User: A proline sits in a loop just past a helix of my target, a GIY-YIG domain-containing protein. How does my antibody Fv meet that site?

Target: MAPSLRPWFLYLLECRDGSYYAGISTDVDARFAAHQAGKGARYTRARPPLRVLAVREYPDRAAASRAEWQLKQQPRERKLAWLQAPDPALL

Starting design: VH: EVQLVQSGAEVKKPGSSVKVSCKASGGSFSKSAISWVRQAPGQGLEWMGVIYLIFDVTNYAQKFQGRVTITADESTSTAYMELSSLRSEDTAVYYCARNAEGSAYIAYWGQGTLVTVSS VL: NFMLTQPHSVSESPGKTVTISCTRSSGKISYNVVQWYQQRPGSAPTTVIYENDKRPSGVPDRFSGSIDSSSNSASLTISGLKTEDEADYYCQSYDASLRSWVFGGGTKLTVL

Expert: All structures and binding outcomes here are computed predictions, not measurements. Numbering is sequential along each chain.

That proline, target Pro86, lies against heavy Tyr52, Val57 and Asn59. Heavy Ile54 and Phe55 cover the helix, where light Tyr94 and Trp101 also meet target Gln84. Light Tyr31 and Val33 form backbone hydrogen bonds with a target strand, at Val55 and Leu53.

User: What happens with heavy phenylalanine 55 to arginine?

Expert: Predicted affinity is lower, so the start remains the current lead. Phenylalanine rests against target Ala81 and Trp82. Arginine keeps Trp82 and hydrogen-bonds to the Pro86 backbone, but loses Ala81. This nonpolar patch probably suits a ring better than a charge.

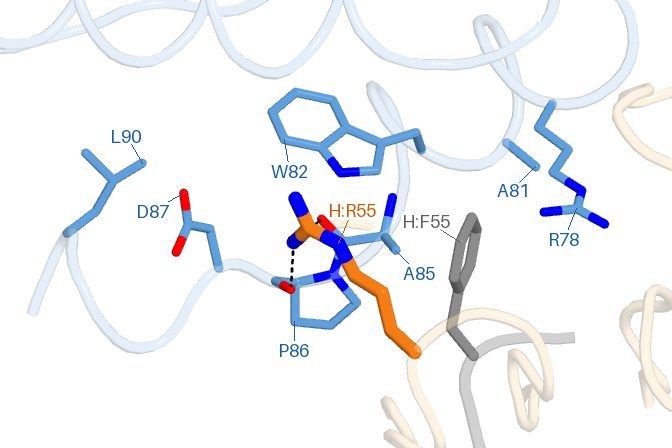
Heavy phenylalanine 55 to arginine near target Ala81, Trp82 and Pro86, with the old side chain gray, the new one orange and target residues blue. Here and below, any dashes link polar atoms that lie close in one sampled model; some don't hold up in repeat predictions, and the text doesn't count them.

User: And light valine 33 to tryptophan?

Expert: This candidate is far less likely to bind, by the model. Valine nestles against target Leu53 and pairs with its backbone. The variant has no reliable pose, so it is only an inference that tryptophan is too bulky where the backbones meet.

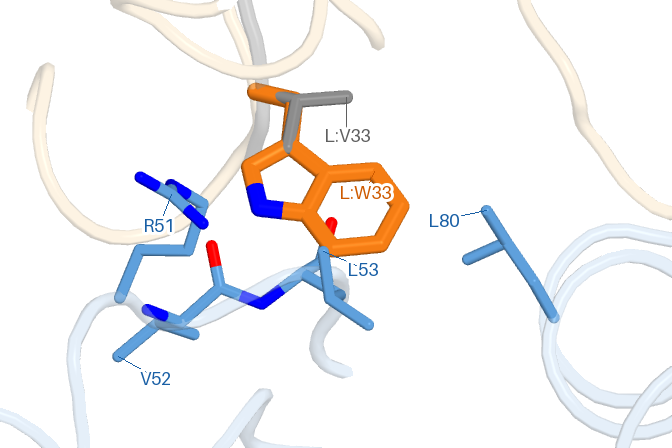
Light valine 33 to tryptophan, overlaid on the earlier pose beside target Val52, Leu53 and Leu80.

User: What about heavy isoleucine 54 to leucine with light asparagine 32 to isoleucine?

Expert: The pair underperforms badly in silico. In the current lead, heavy Ile54 touches target Arg78, while light Asn32 only grazes target Leu53, Ala54 and Val55. The candidate cannot be placed with confidence, and neither edit can be blamed alone.

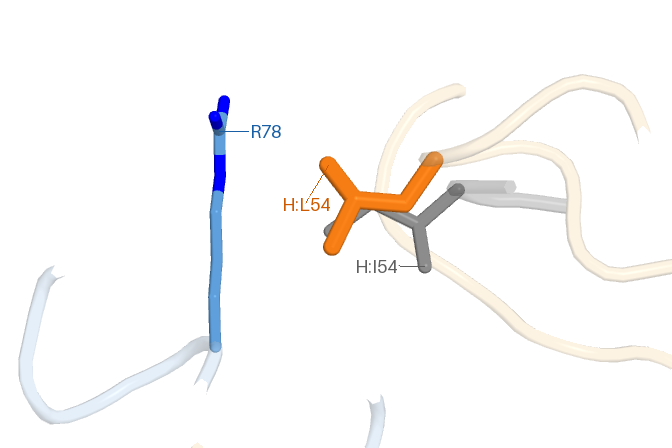
Heavy isoleucine 54 to leucine beside target Arg78.

User: Heavy isoleucine 54 to glutamine, plus heavy valine 57 to leucine?

Expert: The modelled interaction gets weaker. Glutamine still lies against target Arg78, and leucine keeps target Pro86 while adding Pro88. These contacts do not explain the drop.

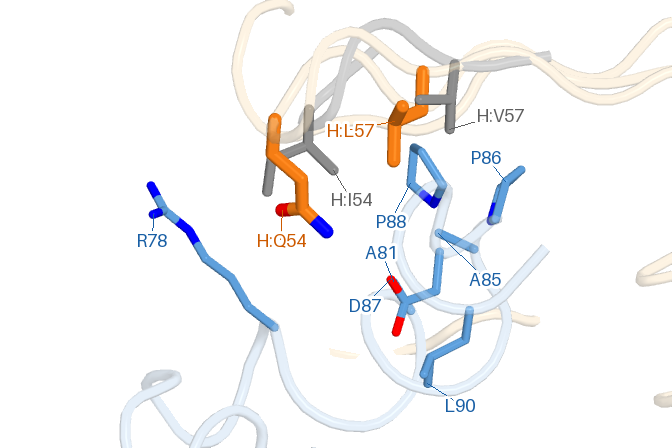
Heavy isoleucine 54 to glutamine and valine 57 to leucine, with target Arg78, Pro86 and Pro88.

User: How does light tyrosine 31 to histidine fare?

Expert: Predicted affinity is higher, making this the current lead. Both rings contact target Val28 and Val55, and the backbone pairing with Val55 holds. Tyrosine hydrogen-bonds to the Val28 backbone, whereas histidine bonds to target Asp29. The smaller polar ring may better suit that acidic neighbor.

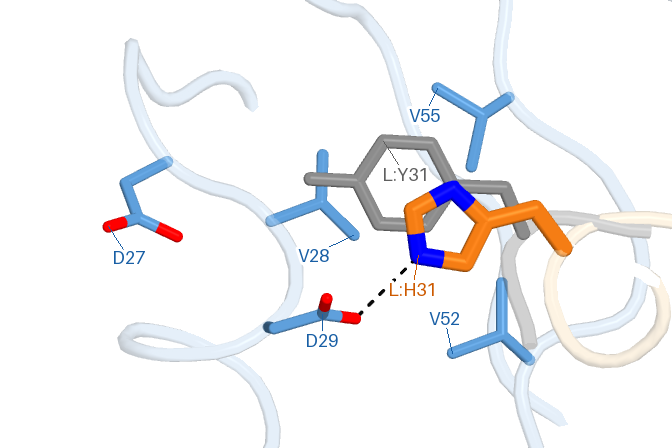
Light tyrosine 31 to histidine among target Val28, Asp29 and Val55.

User: Light arginine 99 to lysine?

Expert: Predicted affinity is about the same, and arginine stays. In the current lead it touches target Pro86, bonds to the Ala85 backbone and forms a salt bridge with Asp87, but also presses against the like-charged Arg56. Lysine keeps only Pro86, so lost attraction and relieved repulsion may cancel.

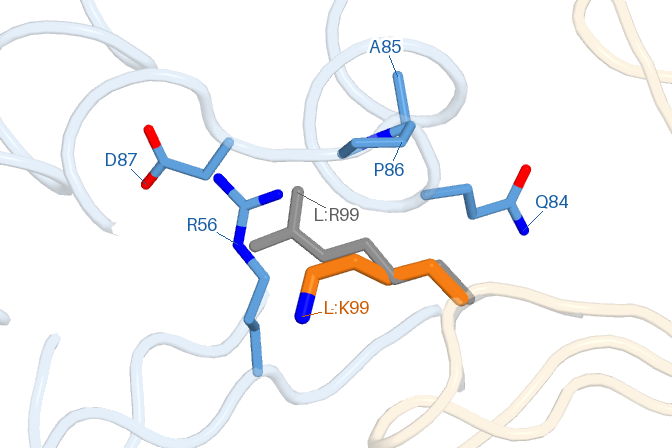
Light arginine 99 to lysine near target Arg56, Pro86 and Asp87.

User: Heavy valine 57 to isoleucine together with light tyrosine 94 to phenylalanine?

Expert: The calculation shows no clear preference, so neither is kept. Isoleucine reaches target Pro88 as well as Pro86. Phenylalanine stays against target Gln84 but lacks the hydroxyl that bonded to its backbone. Elsewhere, some heavy-chain packing goes, as does light Val33's backbone bond. The contacts do not explain why these losses cost so little.

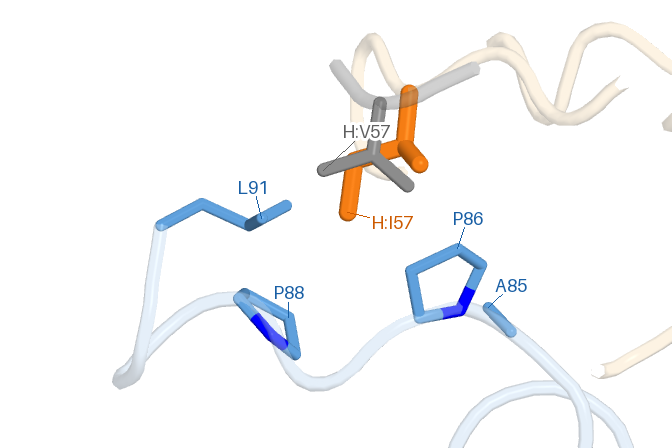
Heavy valine 57 to isoleucine beside target Pro86 and Pro88.

User: What does light histidine 31 to methionine do?

Expert: It is disfavored by the calculation. Methionine spreads across target Val28, Asp29, Val52 and Val55, but the hydrogen bonds to Asp29 and the Val55 backbone disappear. Packing alone apparently cannot replace them.

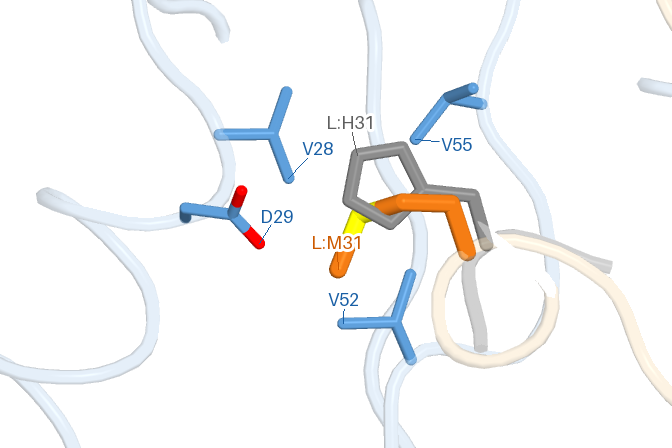
Light histidine 31 to methionine with target Val28, Asp29, Val52 and Val55.

User: Heavy glycine 102 to lysine, with light arginine 99 to glutamine?

Expert: This candidate outperforms the current lead in silico, and both edits carry forward. Heavy residue 102 only brushes target Glu77 either way. Glutamine keeps target Pro86, giving up the bonds to Ala85 and Asp87 but escaping Arg56. Removing a positive charge there may help, which lysine at light 99 would not do, but neither edit is tested alone.

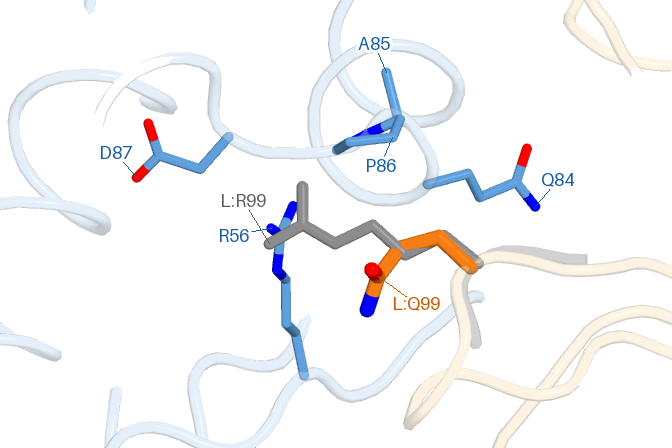
Light arginine 99 to glutamine near target Arg56, Pro86 and Asp87.

User: And light asparagine 52 to tyrosine?

Expert: The modelled interaction gets stronger, and this becomes the current lead. Asparagine hardly reaches target Arg51, while tyrosine lies against it and hydrogen-bonds to the target's Val52 backbone, plausibly filling unused space. Light Glu51 also gains contact with target Leu80, and light Gln99 bonds to the backbone of target Asp87.

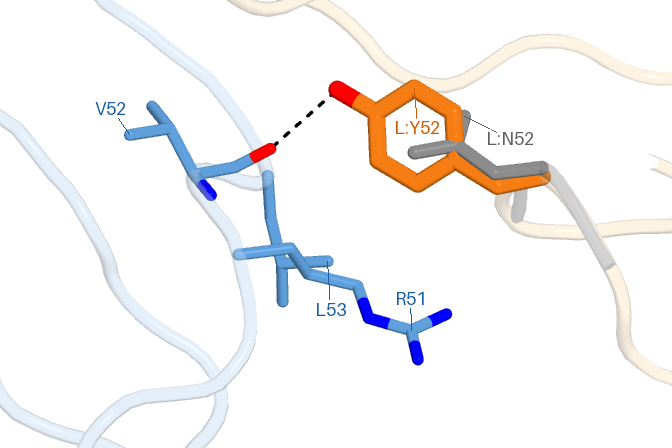
Light asparagine 52 to tyrosine beside target Arg51, Val52 and Leu53.

User: Heavy isoleucine 54 to tyrosine, plus light aspartate 53 to glutamine?

Expert: The candidate ties in silico, so the current lead stands. Tyrosine touches target Ala81 as well as Arg78, while glutamine replaces a salt bridge to target Arg51 with simple contact. A gain may be offsetting a loss.

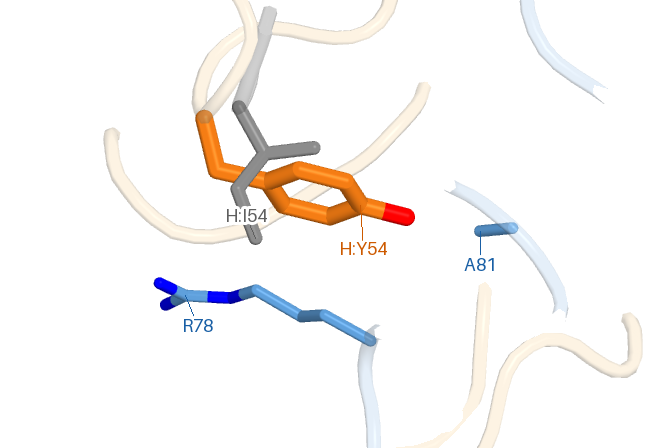
Heavy isoleucine 54 to tyrosine with target Arg78 and Ala81.

User: What about light asparagine 32 to glutamate?

Expert: Predicted affinity is far lower. Glutamate, like asparagine, only skims target Leu53 to Val55, and it also grazes Gln84. Light Gln99 loses its bond to target Asp87. Those changes hardly explain so large a drop, though a partly buried charge without a partner might.

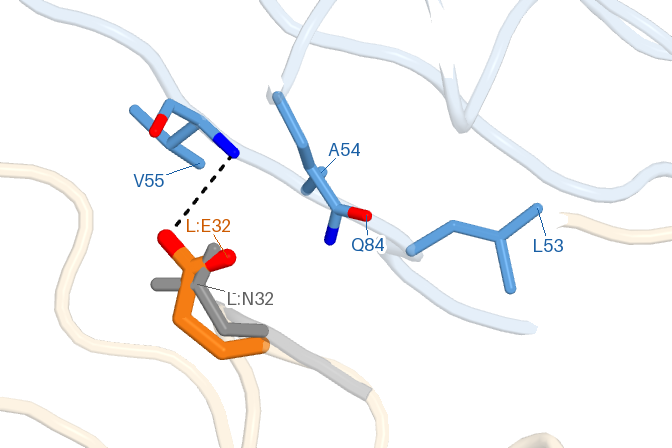
Light asparagine 32 to glutamate near target Leu53, Ala54, Val55 and Gln84.

User: Heavy phenylalanine 55 to leucine with heavy asparagine 59 to tryptophan?

Expert: Together they underperform in silico. Phenylalanine covers target Ala81, Trp82 and Ala85, whereas leucine scarcely reaches the latter two. Tryptophan keeps target Pro86 and adds Leu91. Lost helix packing is a plausible cause, although the edits are not separated.

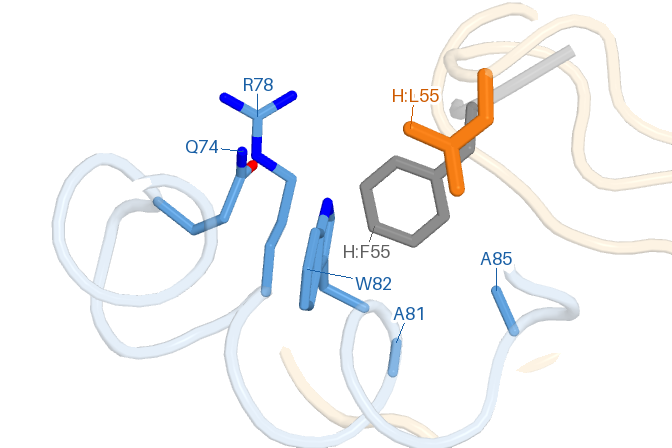
Heavy phenylalanine 55 to leucine beside target Ala81, Trp82 and Ala85.

User: Light asparagine 32 to glycine?

Expert: By the model, it is less likely to bind. Asparagine's faint contact with the strand goes, along with the bonds from light His31, Val33 and Tyr52 to the target backbone. Asparagine may hold this loop in shape, with glycine too flexible and larger replacements a poor fit.

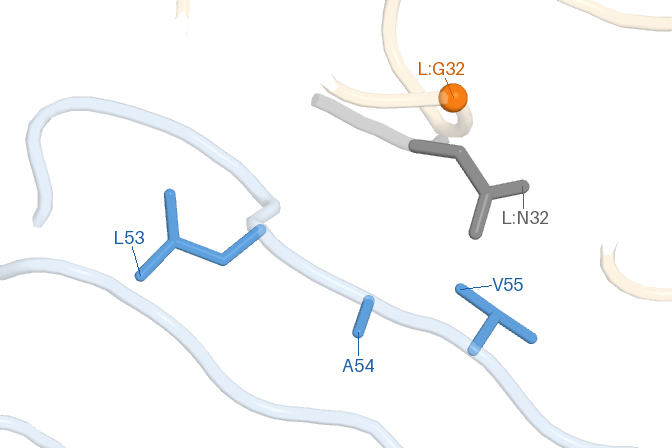
Light asparagine 32 to glycine with target Leu53, Ala54 and Val55.

User: And light tyrosine 52 to phenylalanine?

Expert: The modelled interaction is essentially unchanged, so tyrosine stays. Phenylalanine loses the bond to target Val52 but keeps Arg51 and adds Leu53, suggesting that the ring matters more than its hydroxyl.

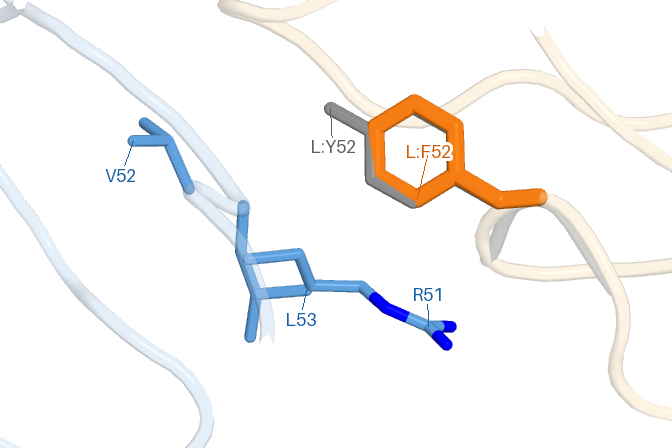
Light tyrosine 52 to phenylalanine beside target Arg51, Val52 and Leu53.

User: Which design comes out best overall?

Expert: The one combining light tyrosine 31 to histidine, light asparagine 52 to tyrosine, light arginine 99 to glutamine and heavy glycine 102 to lysine. It far outperforms the start in silico, with a confidently predicted interface.

Its sequence: VH: EVQLVQSGAEVKKPGSSVKVSCKASGGSFSKSAISWVRQAPGQGLEWMGVIYLIFDVTNYAQKFQGRVTITADESTSTAYMELSSLRSEDTAVYYCARNAEKSAYIAYWGQGTLVTVSS VL: NFMLTQPHSVSESPGKTVTISCTRSSGKISHNVVQWYQQRPGSAPTTVIYEYDKRPSGVPDRFSGSIDSSSNSASLTISGLKTEDEADYYCQSYDASLQSWVFGGGTKLTVL

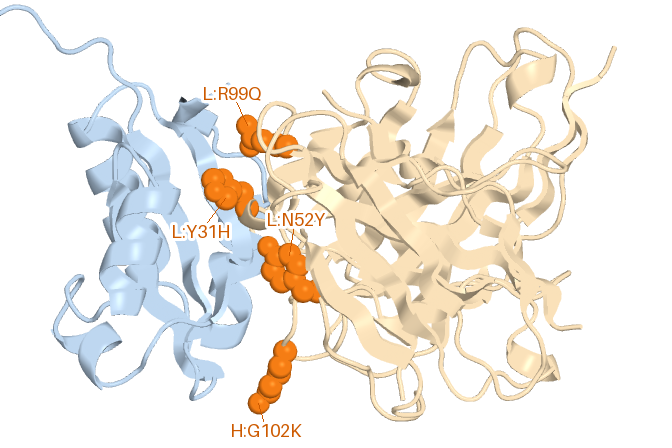
The whole final complex, with the target pale blue, the binder pale orange and side chains that differ from the start as orange spheres.

User: So what does this target want from a binder?

Expert: Along the target strand, the predictions favor backbone pairing, supported by a hydrogen-bonding histidine at light 31, asparagine at light 32, a compact valine at light 33 and an aromatic ring at light 52. The favored design also retains salt bridges from light Lys28, Asp53 and Lys54 to target Asp29, Arg51 and Glu14, respectively.

On the helix, they favor phenylalanine at heavy 55, while light Tyr94 and Trp101 stay against target Gln84. Heavy Tyr52, Val57 and Asn59 surround target Pro86, joined by a neutral glutamine at light 99, whose benefit is seen only together with heavy Lys102.

The predictions argue against great bulk at light 33, glutamate or glycine at light 32, methionine at light 31 and arginine at heavy 55. Extra contact alone is no guarantee of higher predicted affinity, and a residue that hardly meets the target can still be difficult to replace.